How can a nanobody grip a patch that offers only modest nonpolar side chains, a few charges and stretches of bare backbone? That is the problem posed by this site on an ABM domain-containing protein, where a helix leads through a loop into a strand. All structures and outcomes here are determined computationally and are not measured by experiment.

The target sequence is: MLTVLAEICIRPGRRNAVLRAIEELTPVVLAEEGCGSYQALIDHKAQTPWKQHSPHSIFMVEHWVSLRHLEQHQQASHMENHRAAIRDDVIDVKIFVLEPAVK

The starting nanobody is: EVQVVESGGGLVQPGGSLRLSCAASGFSSGFSNLVIGWYRQAPGNQHERVAIIVIRDYTKYPDSVKGRFTISRDNAKNTGYLQMNSLKSEDTAVYYCAARSVYDVAEEYWGQGTQVTVSS

Predicted structure:
């Protein structure tokens, strides 16, 4: 099982609009073959010195059965449509595809 | 303790109908936040997903059963359903309900399976 972590950096003032788009998308992604989980997270408001502050970012945590399933997801028409819909709101995307390292 | 229990399997003639139930309990999240899937396995084959229902009652079916099978759920009863209509001999299999929370990483709970036999 693969873990995907992504940070989507959003233009200031647009994060709630992108969150609503992801809310509409999430059931469709959860129904894809090989999707284990698909969750959008935002920065917690806690003000502590050890915490990174990311007020304009959305974090994705995803789990996929295999790389093949993740590649099919990346090419799905609903993902193409989603990317087009949010294109002007997104400044940067960092994507990490990860596997378990410690037993 | 999390439990997933199927019921409603049996013997039915071709063209007949059958409704399977999936009772899912013990999840810390609400029932509406579960992903519920129905899978079937005939001897010598891998599991085939025949229906899934996710959050906001979004559903999906493979072409082999689309239009004949309907997944649904009753959140008040913590129960999912698979309505199977126009059954064919090819639908003969053990049917499994599998459930997981959308909030838990990949921990999926499976029922014991219920036999569906379509035969004249």
């Amino acid at each position: 099982m693969l873990t995907v972590l992504a940070e989507i950096c959003i233009r200031p003032g647009r994060r709630n609009a992108v969150l609503r788009a992801i809310e509409e998308l999430t059931p469709v992604v959860l129904a894809e073959e090989g999707c284990g989980s698909y969750q959008a997270l935002i920065d917690h408001k806690a003000q502590t010195p050890w915490k990174q502050h990311s007020p304009h970012s959305i974090f994705m945590v995803e789990h996929w059965v295999s790389l093949r399933h993740l590649e099919q997801h990346q090419q799905a028409s609903h993902m193409e449509n989603h990317r087009a819909a949010i294109r002007d709101d997104v400044i940067d995307v960092k994507i990490f595809v990860l596997e378990p390292a410690v037993k | 303790e999390v439990q997933v229990v199927e019921s409603g399997g049996g013997l039915v003639q071709p063209g007949g109908s059958l409704r399977l139930s999936c009772a899912a309990s013990g999840f810390s999240s609400g029932f509406s936040n579960l992903v519920i899937g129905w899978y079937r396995q005939a001897p010598g084959n891998q599991h085939e997903r025949v229906a899934i229902i996710v959050i906001r009652d979004y559903t999906k079916y493979p072409d082999s059963v689309k239009g004949r099978f309907t997944i649904s759920r009753d959140n008040a009863k913590n129960t999912g359903y698979l309505q199977m209509n126009s059954l064919k001999s090819e639908d003969t299999a053990v049917y499994y309900c599998a459930a997981r929370s959308v909030y838990d990483v990949a921990e999926e709970y499976w029922g014991q399976g219920t036999q569906v036999t379509v035969s004249s």

Numbering runs sequentially along each chain rather than by an antibody scheme, and every replacement is in the binder.

What do p.Arg56Lys and p.Val102Ala do, when Arg56 in the CDR2 loop hydrogen-bonds to the backbone of target Glu23 and Val102 in CDR3 only grazes target Leu30 and Ser37? The calculation favors the pair, which becomes the running best. Lys56 forms a salt bridge with Glu23, while Ala102 rests on Leu30 and bonds backbone to backbone with target Tyr38. Nearby binder residues gain contacts with target Gly36, Ser37 and Gln39. The smaller alanine may let CDR3 approach the strand, though either replacement could supply the gain.

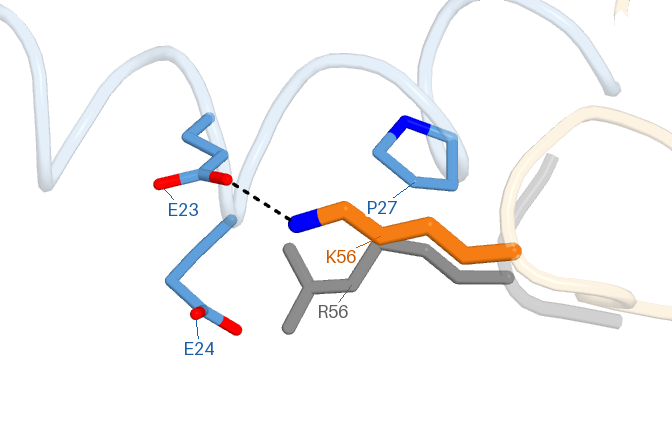
The p.Arg56Lys replacement beside target Glu23, Glu24 and Pro27, with the old side chain gray, the new one orange and target residues blue. The close-ups each come from a single predicted structure, whose polar contacts are dashed; the description keeps to bonds found in a majority of the models.

With Ala102 on target Leu30 and Tyr38, and Tyr103 against target Gln39, how do p.Ala102Ile and p.Tyr103Leu fare? They are strongly disfavored. No reliable binding arrangement emerges, perhaps because branched isoleucine holds the backbones apart.

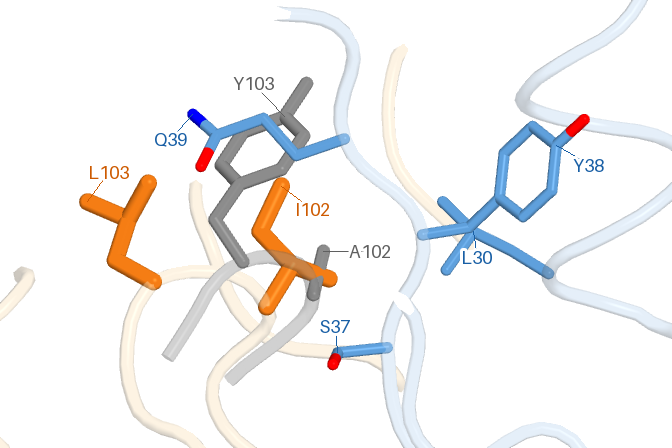
The p.Ala102Ile and p.Tyr103Leu variant, overlaid on the earlier pose near target Leu30, Tyr38 and Gln39.

What about p.Ile52Leu and p.Tyr103His, at positions touching target Ala31 and Gln39? These are expected to hurt considerably. Both new residues keep those partners, but binder Val54 and Lys60 leave Ala31, and binder Ala106 leaves target Gly36. The altered shapes may shift both loops.

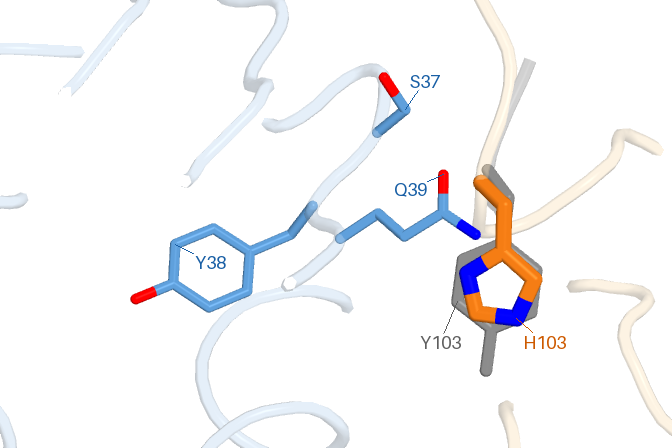
The p.Tyr103His replacement beside target Ser37, Tyr38 and Gln39.

Binder Leu34 in CDR1 has no lasting target contact, whereas Ala102 meets target Leu30 and Tyr38, so what follows from p.Leu34Ile with p.Ala102Val? The calculation disfavors them. Val102 still touches Leu30, but its hydrogen bond to Tyr38 disappears, as does one from binder Asp104 to target Ser37. Branching at 102 plausibly obstructs backbone pairing.

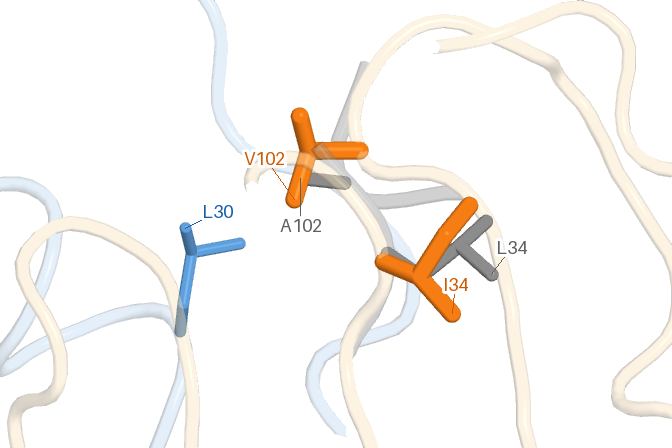
The p.Ala102Val and p.Leu34Ile replacements with target Leu30.

On the target helix, binder Val54 covers Pro27, Leu30 and Ala31, and binder Tyr58 covers Pro27, Val28 and Ala31. How does that surface receive p.Val54Trp and p.Tyr58Leu? The pair is heavily disfavored and yields no dependable model of the complex. Tryptophan may crowd the helix while leucine covers less of it than a ring does.

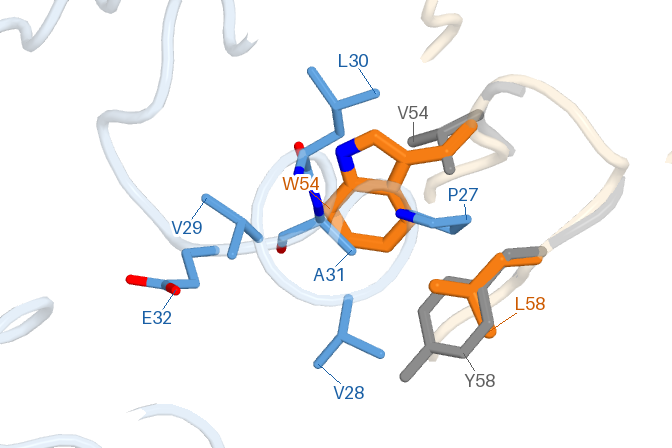
The p.Val54Trp and p.Tyr58Leu variant, overlaid on the earlier pose along target Pro27 to Glu32.

Binder Arg100 hydrogen-bonds to the backbone of target Leu30, Cys35 and Gly36, and Tyr103 leans on target Gln39. What happens with p.Arg100Lys and p.Tyr103Arg? They are expected to hurt badly. Arg103 still reaches Gln39, but Lys100 bonds only to Cys35, and CDR3 loses its bonds to target Ser37 and Tyr38. Lysine's single amino group probably cannot span the acceptors that arginine's broad guanidinium reaches.

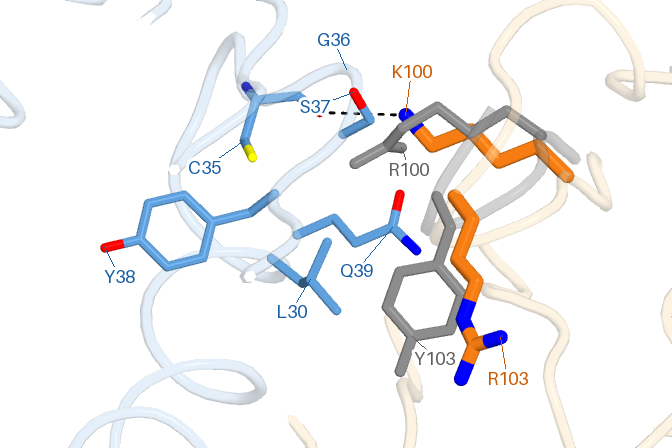
The p.Arg100Lys and p.Tyr103Arg replacements near target Leu30, Cys35, Gly36 and Gln39.

What if p.Val54Ser puts a hydroxyl by target Pro27, Leu30 and Ala31, while p.Tyr103Phe removes one from the ring on target Gln39? This trial is strongly disfavored, and the binder's placement becomes uncertain. Serine may be too polar for that patch, or the tyrosine hydroxyl may matter.

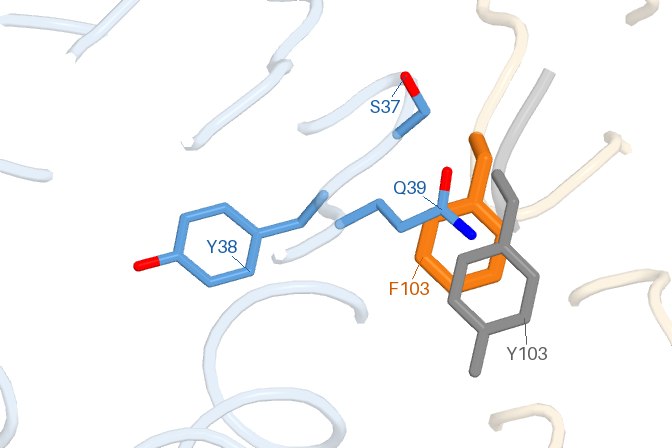
The p.Tyr103Phe replacement, overlaid on the earlier pose beside target Ser37, Tyr38 and Gln39.

With Val54 on those same three helix residues and Ala106 touching target Met1 and Gly36, how do p.Val54Ala and p.Ala106Ser fare? They are expected to help, and both join the running best. Ala54 touches only target Pro27, Ser106 has no steady partner, and several other contacts lapse, while binder Val35 gains target Leu30. The binder may settle differently, but the contacts do not readily explain the gain.

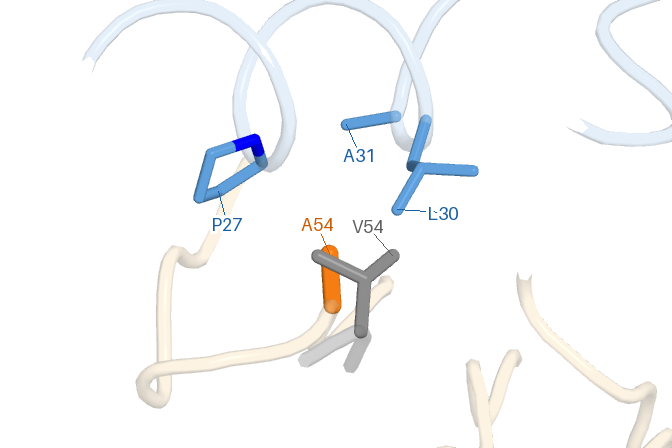
The p.Val54Ala replacement beside target Pro27, Leu30 and Ala31.

Now that Val35 meets target Leu30, what comes of p.Val35Tyr together with p.Arg100Lys, at the arginine holding the target backbone? The calculation disfavors them by a wide margin and finds no convincing fit. Tyrosine may be too large here, and lysine may again fall short as a hydrogen-bond donor.

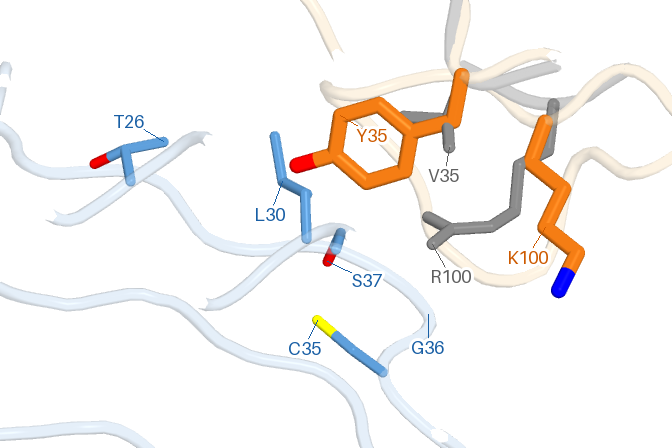
The p.Val35Tyr and p.Arg100Lys variant, overlaid on the earlier pose near target Leu30, Cys35 and Gly36.

How do the aromatic replacements p.Ile55Trp and p.Arg100Phe perform, where Ile55 lies on target Pro27 and Leu30 and Arg100 bonds to the target backbone? They are expected to hurt greatly, and no trustworthy complex results. Phenylalanine's ring cannot donate those hydrogen bonds, and tryptophan may overfill isoleucine's place.

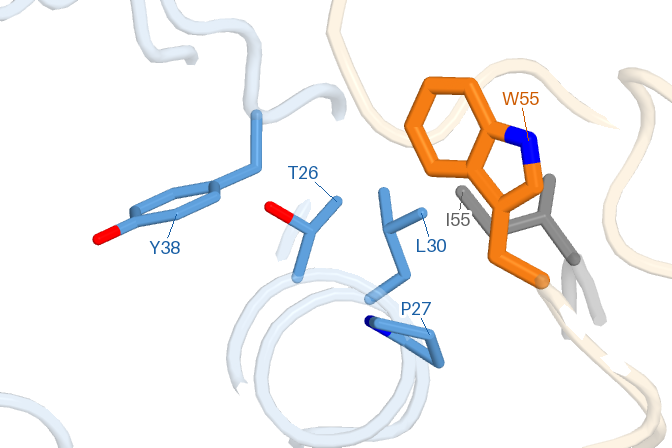
The p.Ile55Trp replacement, overlaid on the earlier pose near target Thr26, Pro27, Leu30 and Tyr38.

Binder Val35 and Ala102 both touch target Leu30, so what is the effect of p.Val35Tyr with p.Ala102Ile? The combination is sharply disfavored, leaving the binding geometry unresolved. Two larger side chains probably crowd the same leucine.

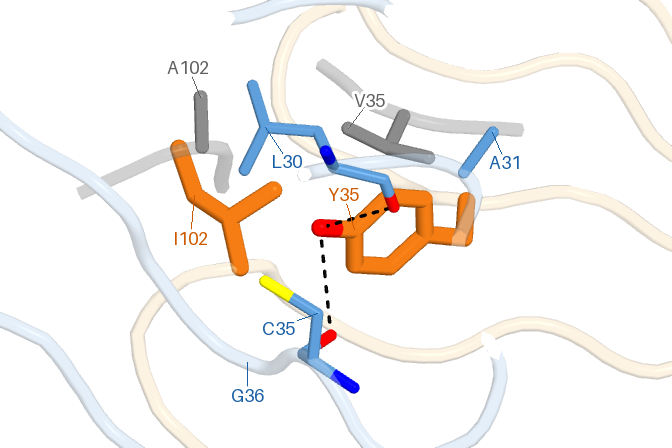
The p.Ala102Ile and p.Val35Tyr replacements near target Leu30, Ala31, Cys35 and Gly36.

What if p.Ala54Val and p.Ala102Val restore the starting valines, where the alanines meet target Pro27, Leu30 and Tyr38? This is expected to hurt a great deal. Val54 regains target Leu30 and Ala31 and binder Val105 gains target Gly36, but binder Val35 loses Leu30 and Val102 lacks the bond to Tyr38. Extra side-chain contact seems a poor trade for close backbone pairing.

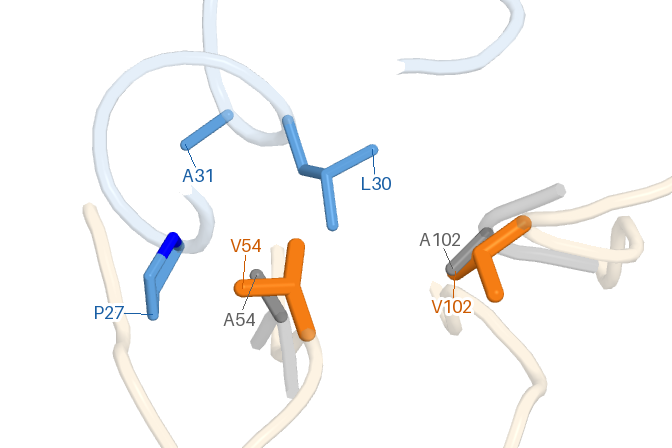
The p.Ala102Val and p.Ala54Val replacements near target Pro27, Leu30 and Ala31.

With Tyr58 across the target helix and Val105 against target Met1 and His63, where do p.Tyr58Gln and p.Val105Tyr lead? They are heavily disfavored, and the binder cannot be placed reliably. Polar glutamine may suit the nonpolar helix face poorly, and a ring at 105 may not fit.

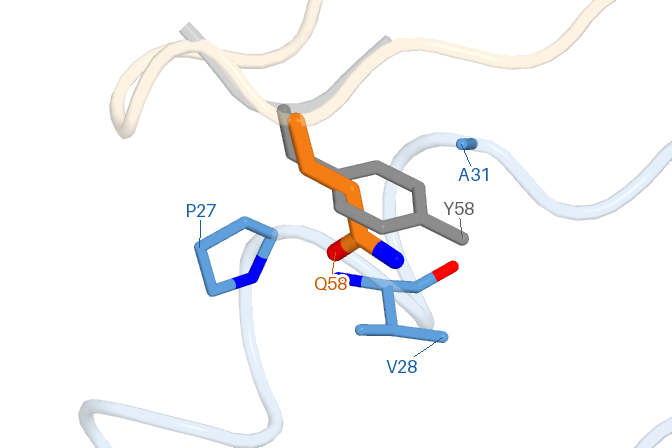
The p.Tyr58Gln replacement, overlaid on the earlier pose beside target Pro27, Val28 and Ala31.

What do p.Arg100Tyr and p.Tyr103Glu bring to the positions holding the target backbone and target Gln39? The calculation strongly disfavors them and settles on no clear arrangement. One tyrosine hydroxyl is unlikely to replace arginine's donors, and added negative charge may suit this glutamate-rich site poorly.

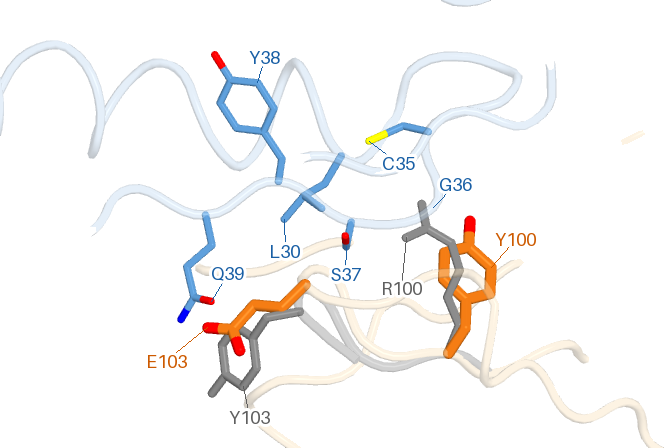
The p.Arg100Tyr and p.Tyr103Glu variant, overlaid on the earlier pose near target Leu30, Cys35, Gly36 and Gln39.

How about p.Tyr58Arg, at the ring on the target helix, with p.Ala102Val, at the alanine paired with target Tyr38? These are expected to hurt severely, and the modelled complex is unreliable. Likely causes are a charge on a nonpolar surface and renewed branching beside the strand.

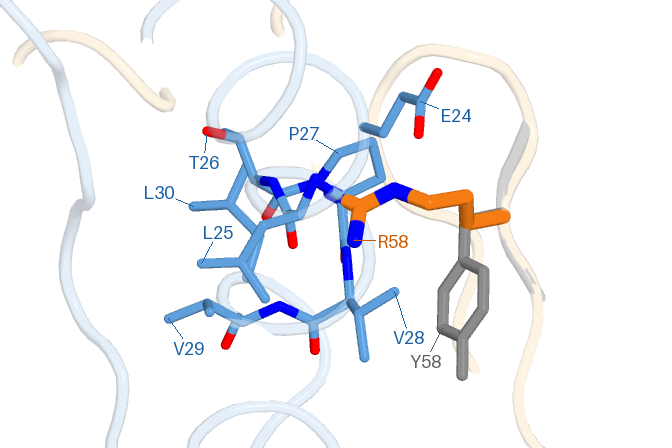
The p.Tyr58Arg replacement, overlaid on the earlier pose along target Glu24 to Leu30.

Binder Ser101 only brushes target Gly36, while Tyr58 spans target Pro27, Val28 and Ala31. What results from p.Tyr58Val and p.Ser101Asp? The pair is greatly disfavored, with no credible placement. Valine may lack the ring's reach, and aspartate may sit uneasily near backbone carbonyls.

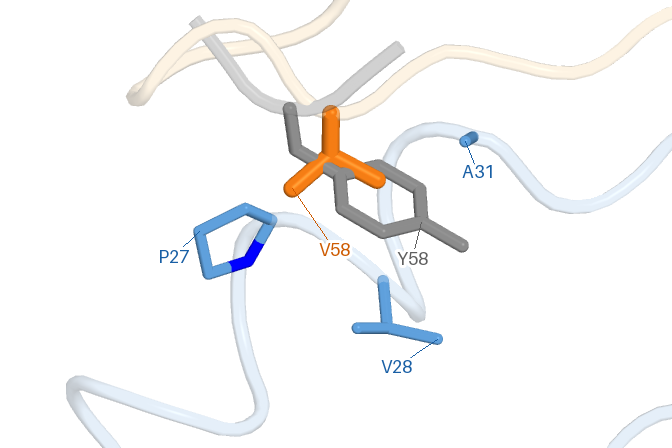
The p.Tyr58Val replacement beside target Pro27, Val28 and Ala31.

What if both new residues are nonpolar, with p.Val35Ile at the contact with target Leu30 and p.Tyr58Leu at the ring on the helix? They are expected to hurt substantially, and the binder's position stays in doubt. Shape seems to matter as well as hydrophobicity, although the two effects cannot be separated.

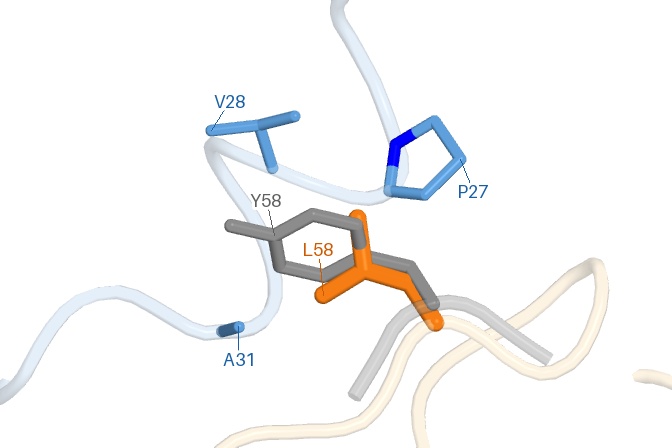
The p.Tyr58Leu replacement beside target Pro27, Val28 and Ala31.

The best design overall carries p.Arg56Lys, p.Val102Ala, p.Val54Ala and p.Ala106Ser. The calculation favors it greatly over the start, with moderate confidence in its predicted interface.

Its sequence is: EVQVVESGGGLVQPGGSLRLSCAASGFSSGFSNLVIGWYRQAPGNQHERVAIIAIKDYTKYPDSVKGRFTISRDNAKNTGYLQMNSLKSEDTAVYYCAARSAYDVSEEYWGQGTQVTVSS

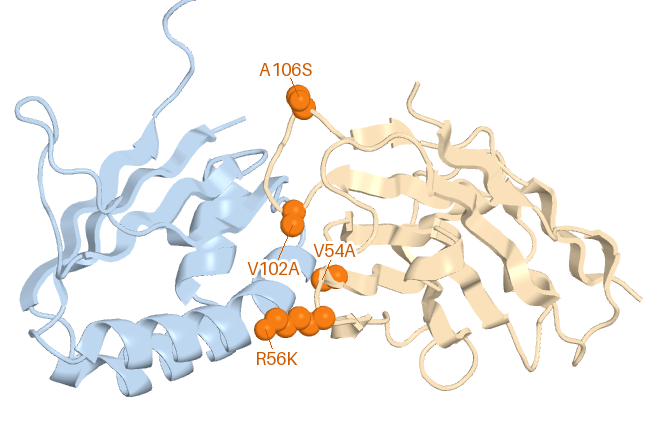
The final complex, with the target pale blue, the binder pale orange and side chains that differ from the start as orange spheres.

Along the target helix, the predictions favor compact nonpolar binder residues (Val35, Ile52, Ala54 and Ile55) and the broad ring of Tyr58. Positive charges flank them, with binder Lys56 meeting target Glu23 and framework Arg49 meeting target Glu33. In CDR3, the predictions favor Arg100 to bond with exposed backbone, a small Ala102 to pair with target Tyr38, Tyr103 on target Gln39, and Val105 on target Met1 and His63.

Because the replacements come in pairs, each single preference is an inference. Taken together, the predictions argue against added bulk around target Pro27 and Leu30, branching at binder position 102, and giving up the binder's Tyr58, Arg100 or Tyr103, even for similar residues.